Variants of a minibinder against the archaeal UPF0147 protein 2C9_orf22

The target is UPF0147 protein 2C9_orf22: MSAENLENIRQAVAILQTLANDNVIPRNVRRSIKSVIDTLNDGSLTPAVRAANAIAALEEIAQDPNVPSYARVTLWNAFSYLERIREA

The starting minibinder is: SREERARATFRRRLRAMLYFLRPFLSEEQLEELREIMEELGETGDEEDTREALERLIEKVREREGEEAAESVKRVAYSFVIDHVDLLRQ

The two are predicted to dock like this:
């Protein structure tokens, strides 16, 4: 349902915000995460489009060898919420 | 069809999980994990999957250490739980 899609986005954003504010994470990674958050909050796009764009970006971030191990698990959790999003 | 979309979603999620776990696992362990999850997708047997995962996680602990094993455990069990939840929808 559409309400469930928005809740999944909210959960993903909350998770990603913890990483965006984590100074242990390299600045370029934090900037990429903030860009993903901006995408998820883009009200001009449907939840499905936001999720698809965010998923692609998260996969690209996950390939960066400078991402700490704990952050990868956290990114996976955010990714998992976005994967639940269904087209209406 | 609905079944075709569900299979596509499963395979995309599996590919992503392997991406996120690649730094914690050898190539052999990644292949073993892929096979375990492919069988989950075919049978839906959560109990058999958990048993196979426990054996893999112990191998990871012995070779890669506790931190890697815990990371694999959290991500892999999350994958299984999400799959079961998706089947209920």
């Amino acid at each position: 349902m559409s309400a469930e899609n928005l809740e999944n986005i909210r959960q993903a954003v909350a998770i990603l915000q913890t990483l965006a504010n984590d100074n242990v994470i390299p600045r370029n990674v934090r900037r990429s995460i903030k860009s993903v958050i901006d995408t998820l909050n883009d009200g001009s796009l449907t939840p499905a489009v936001r999720a698809a764009n965010a998923i692609a970006a998260l996969e690209e971030i996950a390939q960066d060898p400078n991402v700490p191990s704990y952050a990868r698990v956290t990114l996976w959790n955010a990714f998992s919420y976005l994967e639940r999003i269904r087209e209406a | 069809s609905r079944e075709e979309r569900a299979r596509a979603t499963f395979r995309r999620r599996l590919r992503a999980m392997l991406y996120f776990l690649r730094p914690f696992l050898s190539e052999e362990q990644l292949e073993e994990l892929r096979e375990i999850m492919e069988e989950l997708g075919e049978t839906g047997d959560e109990e058999d999957t958990r048993e196979a995962l426990e054996r893999l996680i112990e191998k990871v602990r012995e070779r890669e250490g506790e931190e890697a094993a815990e990371s694999v455990k959290r991500v892999a069990y999350s994958f299984v739980i999400d799959h079961v939840d998706l089947l209920r929808q």

All structures and effects on binding described here are computed, not measured, and may be mistaken.

The first mutant carries V75Y in binder helix 4 and ranks far below the starting design, which remains the current lead. Valine rests against target V73 and W76, whereas the tyrosine mutant cannot be placed reliably on the target. The site may be too tight for a large ring.

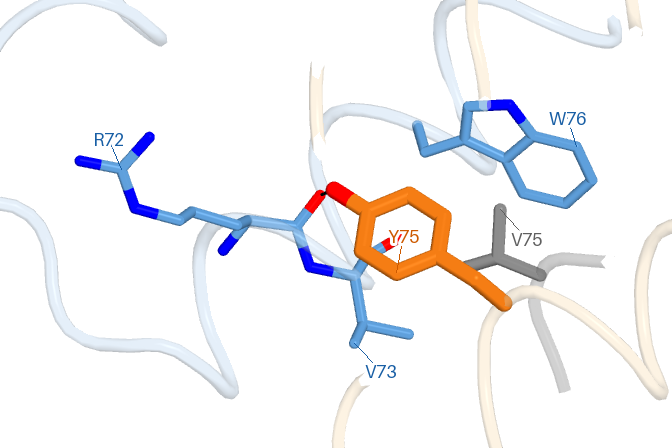
V75Y is shown with the old side chain in gray, the new one in orange, and target R72, V73 and W76 in blue. The close-ups each come from a single predicted structure, whose polar contacts are dashed; some don't hold up in repeat predictions, and the text doesn't count them.

With R12M in binder helix 1, the modelled interaction gets weaker. Arginine forms a salt bridge with target E83, which uncharged methionine cannot do. That loss is a plausible cause, although the mutant's position on the target is uncertain.

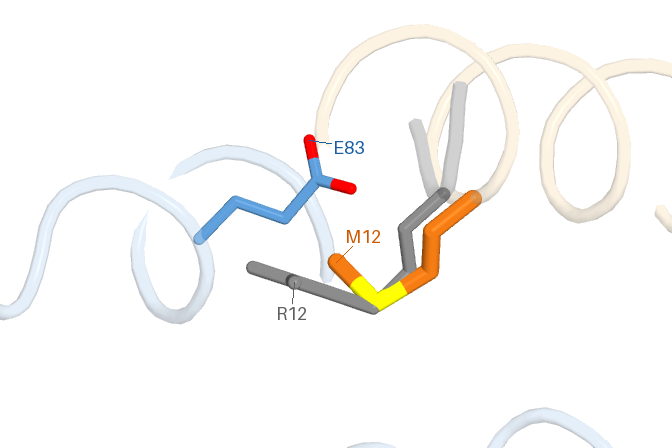
R12M is shown beside target E83.

The V75F mutant ranks lower than the current lead. Valine's fit against target V73 and W76 gives way to an uncertain docking. Since phenylalanine lacks tyrosine's hydroxyl, ring bulk looks like the shared difficulty.

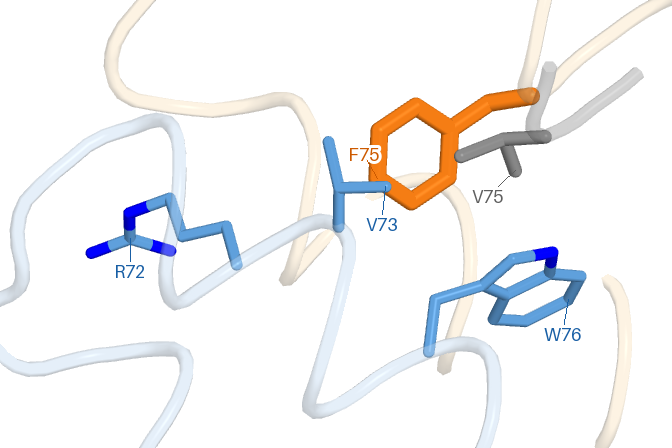
V75F is shown with target R72, V73 and W76.

R12H leaves the ranking about level and is not carried forward. Histidine replaces the salt bridge to target E83 with a hydrogen bond. Set beside methionine, this suggests that a polar partner for E83 matters more here than a full positive charge.

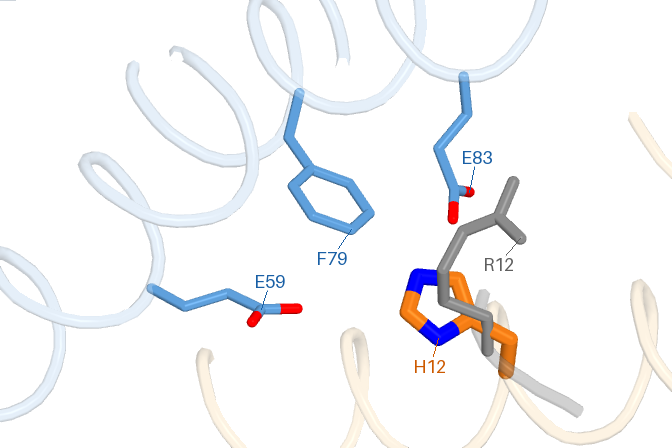
R12H is shown with target E59, F79 and E83.

Combining F20L in binder helix 1 with R74E and D82M in helix 4 makes the modelled interaction much stronger. Leucine keeps phenylalanine's contacts with target A62, L75 and W76, gives up target F79, and adds packing and a backbone hydrogen bond to target R72. Where arginine only grazes target V73, glutamate settles against it and hydrogen-bonds to target N77. Methionine trades aspartate's salt bridge with target R84 for packing against target W76, S80 and E83, and binder R12 now reaches target I55. Fuller burial of W76 may contribute, but no single substitution can take the credit. This mutant becomes the current lead.

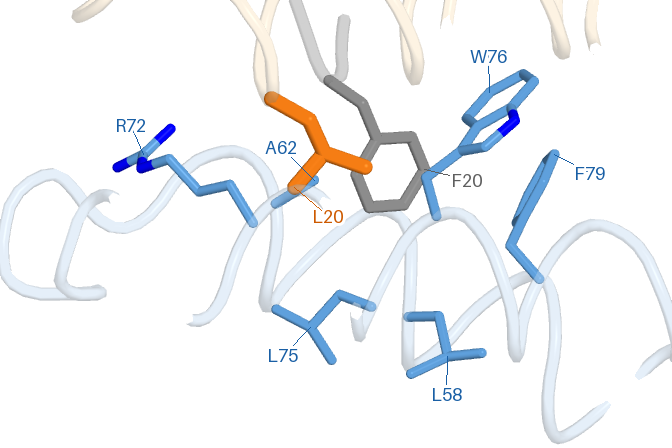
F20L is shown among target L58, A62, R72, L75, W76 and F79.

F79Y, in binder helix 4, ranks far lower than this new lead. Phenylalanine lies against target W76, and with tyrosine no dependable arrangement of the complex emerges. The only addition is a hydroxyl, which may be costly to bury in a nonpolar contact.

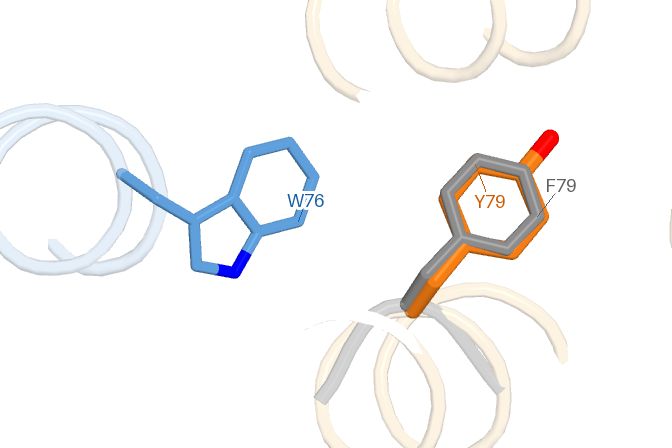
Binder F79Y is shown near target W76, with the mutant laid onto the earlier design's pose.

The modelled interaction gets much weaker with M82H. Methionine spans target W76, S80 and E83, while histidine touches E83 and R84. Also lost are the salt bridge from binder R13 to target E83, the hydrogen bond from binder E74 to target N77, and the packing of binder S78 against target W76. A flexible, nonpolar chain seems to suit the tryptophan's surroundings better than a polar ring.

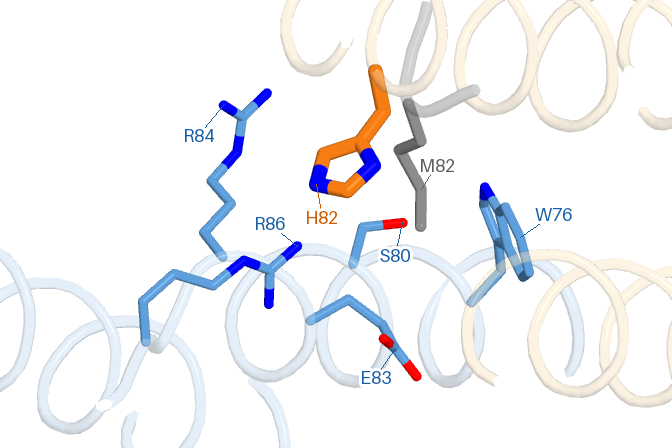
M82H is shown with target W76, S80, E83, R84 and R86.

A mutant bearing R12N, F24Q and E74T ranks far lower. Asparagine merely brushes target F79, losing arginine's salt bridges to target E59 and E83 and its contact with I55. Glutamine retains phenylalanine's contacts with target S69 and R72, and threonine keeps target V73 but drops the hydrogen bond to N77. Among other shifts, binder E67 gains a hydrogen bond to target S69, while binder Y19 loses its backbone hydrogen bond to target R72. The missing polar links probably outweigh the gains.

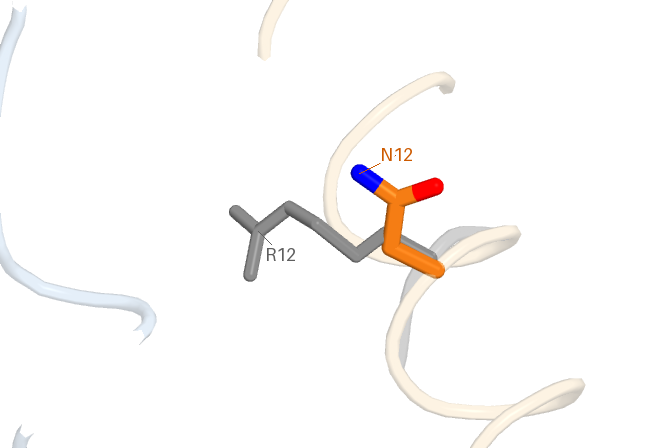
R12N is shown with the old binder laid onto the new pose and no target residue close enough to draw.

Together, R13V, L20Y and V75S weaken the modelled interaction greatly. In the current lead, R13 pairs with target E83, while L20 and V75 both touch target W76. The mutant has no trustworthy placement, so the effects of lost charge, added bulk and reduced nonpolar surface cannot be separated.

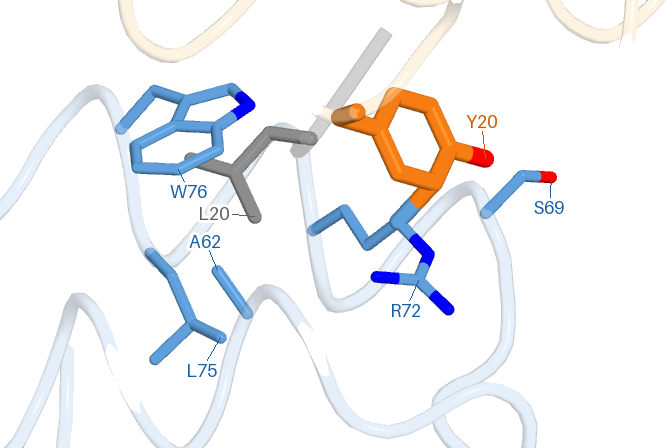
L20Y is shown among target A62, S69, R72, L75 and W76.

The A16I mutant, altered in binder helix 1, ranks higher. Alanine reaches only target F79, whereas isoleucine also meets target E59 and W76. Nearby, binder Y19 gains packing against target E59 as binder R12 loses it. The larger, branched side chain appears to fill space that a methyl group leaves open. A16I joins the three retained substitutions in the current lead.

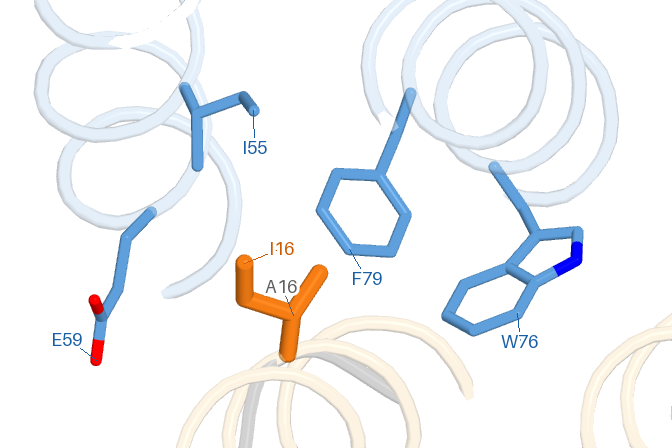
A16I is shown with target I55, E59, W76 and F79.

With Y19Q, L20F and E74Q, the modelled interaction gets weaker. Binder Q19 keeps the backbone hydrogen bond to target R72 but lacks tyrosine's packing against target E59, A62 and Q63. Binder Q74 loses the hydrogen bond to target N77. Phenylalanine adds target L58 to leucine's contacts, yet binder R12, R13 and I16 lose their packing against target I55, F79 and W76, respectively. A local gain may thus come with a poorer fit along the helix.

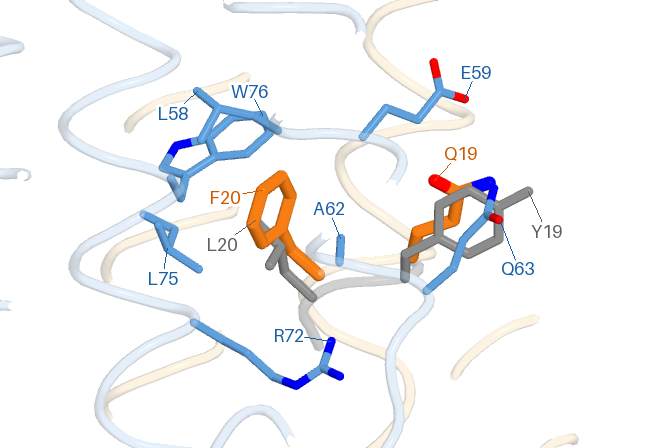
L20F and Y19Q are shown with target L58, E59, A62, Q63, R72, L75 and W76.

The ranking is essentially unchanged by Y19R, S26T and I57F, and the current lead stays. Like tyrosine, arginine lies against target A62 and Q63 and keeps the backbone hydrogen bond to R72. It also hydrogen-bonds to target Q63 and the backbone of E59, perhaps making up for the missing ring. Binder positions 26, in a loop, and 57, in helix 3, make no lasting target contact before or after.

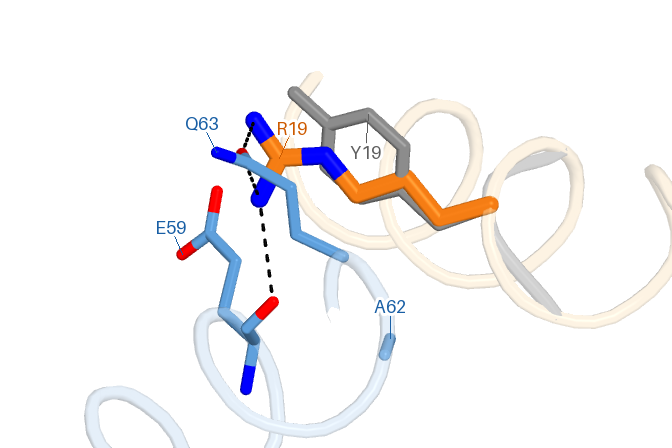
Y19R is shown with target E59, A62 and Q63.

The combination of R15E, L20F and E67L ranks lower. Reversing the charge at binder position 15 removes a salt bridge to target E59 and may introduce repulsion. Phenylalanine keeps leucine's packing partners but not the backbone hydrogen bond to target R72, and binder position 67 has no stable contact either way. Binder R12, R13 and I16 lose the same packing as in the previous L20F mutant, hinting that the ring shifts helix 1.

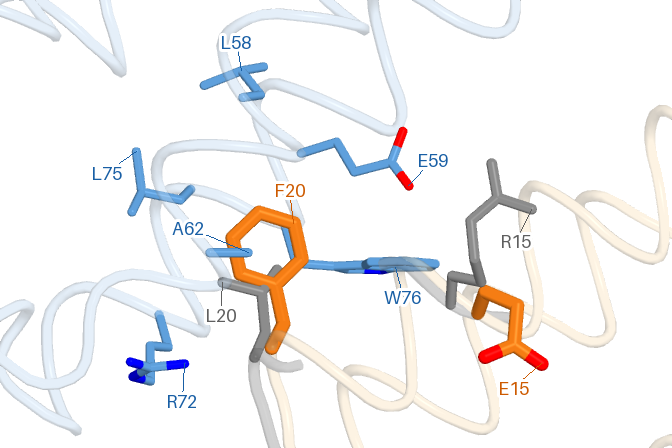
L20F and R15E are shown with target L58, E59, A62, R72, L75 and W76.

A much weaker modelled interaction follows from F24L, F79Y and M82Y. Binder F24 covers target S69 and R72, but leucine scarcely reaches S69. Binder Y82 only skims target E83, giving up methionine's contacts with W76 and S80. Binder Y79 still meets target W76, though binder S78 no longer packs there. Thinner packing from both helices is a likely explanation.

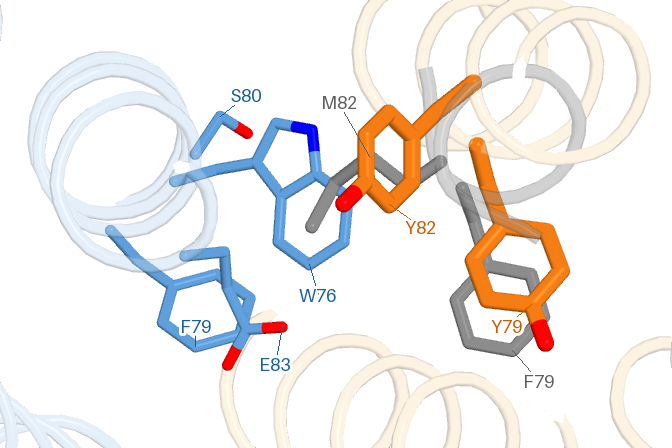
Binder M82Y and F79Y are shown with target W76, F79, S80 and E83.

The binder's F79D substitution ranks far lower. Aspartate still touches target W76, and binder V75 gains a backbone hydrogen bond to that residue. However, binder S78 and M82 stop packing against it, and binder R13 loses its salt bridge to target E83. As with tyrosine, a polar group seems poorly suited to this contact with the tryptophan.

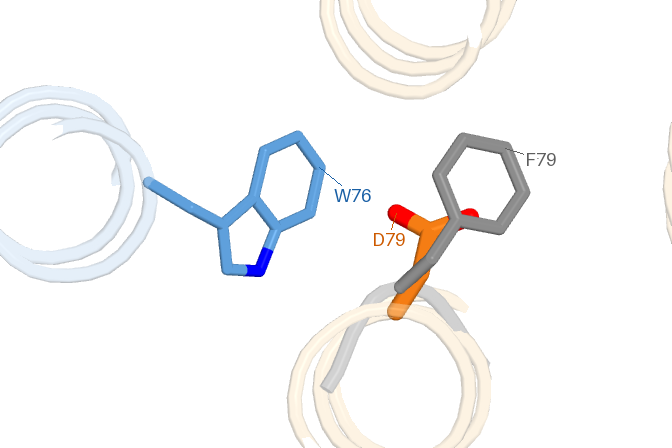
Binder F79D is shown beside target W76.

When R12E, Y19H and E74F are combined, the modelled interaction gets far weaker. The current lead uses these positions to pair with target E83, cover target E59, A62 and Q63, and hydrogen-bond to target N77. Repulsion between binder E12 and target E83 is plausible, but the mutant's docking is too uncertain to show a cause.

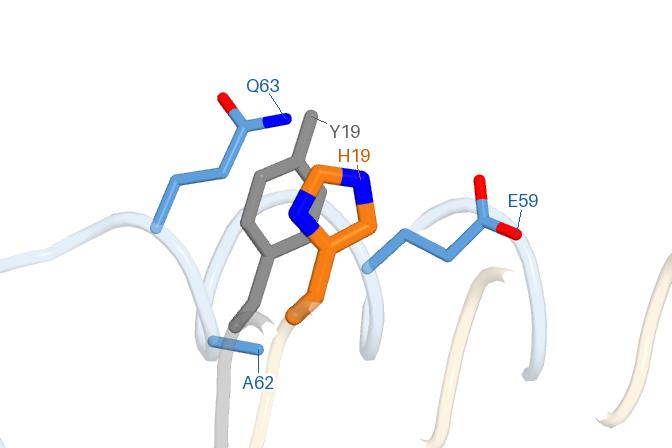
Y19H is shown with target E59, A62 and Q63.

The mutant with P23Q, V75Y and M82H ranks far below the current lead. Binder P23 ordinarily rests against target R72, and binder V75 and M82 against target W76, but this mutant finds no reliable position. V75Y and M82H each rank far lower alone in earlier leads, so little can be inferred about P23Q.

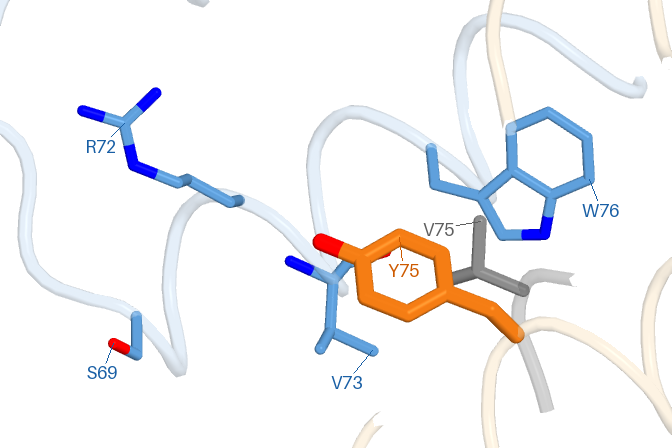
V75Y is shown with target S69, R72, V73 and W76.

The best design of the series carries A16I, F20L, R74E and D82M. It ranks far higher than the start, and its interface is predicted with confidence.

Its sequence is: SREERARATFRRRLRIMLYLLRPFLSEEQLEELREIMEELGETGDEEDTREALERLIEKVREREGEEAAESVKEVAYSFVIMHVDLLRQ

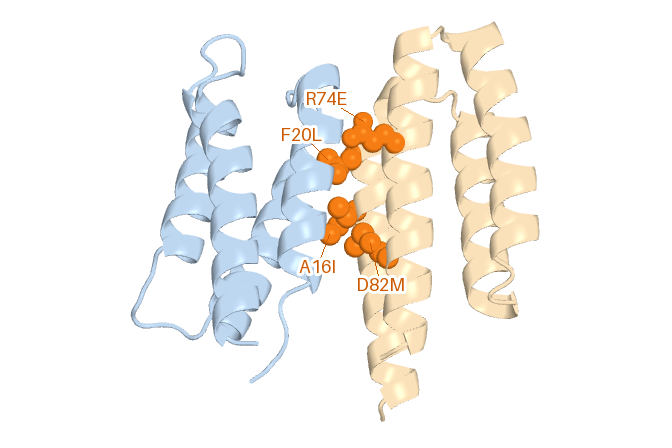
The whole final complex is shown with the target in pale blue, the binder in pale orange, and side chains that differ from the start as orange spheres.

Against this target, the predictions favor a binder whose helices 1 and 4 surround target W76 with closely fitted, mostly nonpolar side chains. On the binder, that means isoleucine over alanine at 16, compact valine at 75, phenylalanine at 79 and flexible methionine at 82. Leucine at 20 also appears favored, though only combined substitutions support it. Binder M17 and S78 complete this cluster, and P23 and F24 extend it toward target R72 and S69.

Around that core, the predictions favor complementary polar groups: binder R12 and R13 facing target E83, binder R15 facing target E59, and binder E74 hydrogen-bonded to target N77. Histidine is tolerated at binder position 12, and arginine appears acceptable in place of tyrosine at 19. The predictions argue against aromatic rings at binder position 75, polar groups at 79 and polar rings at 82, as well as changes that leave the target's glutamates without their partners.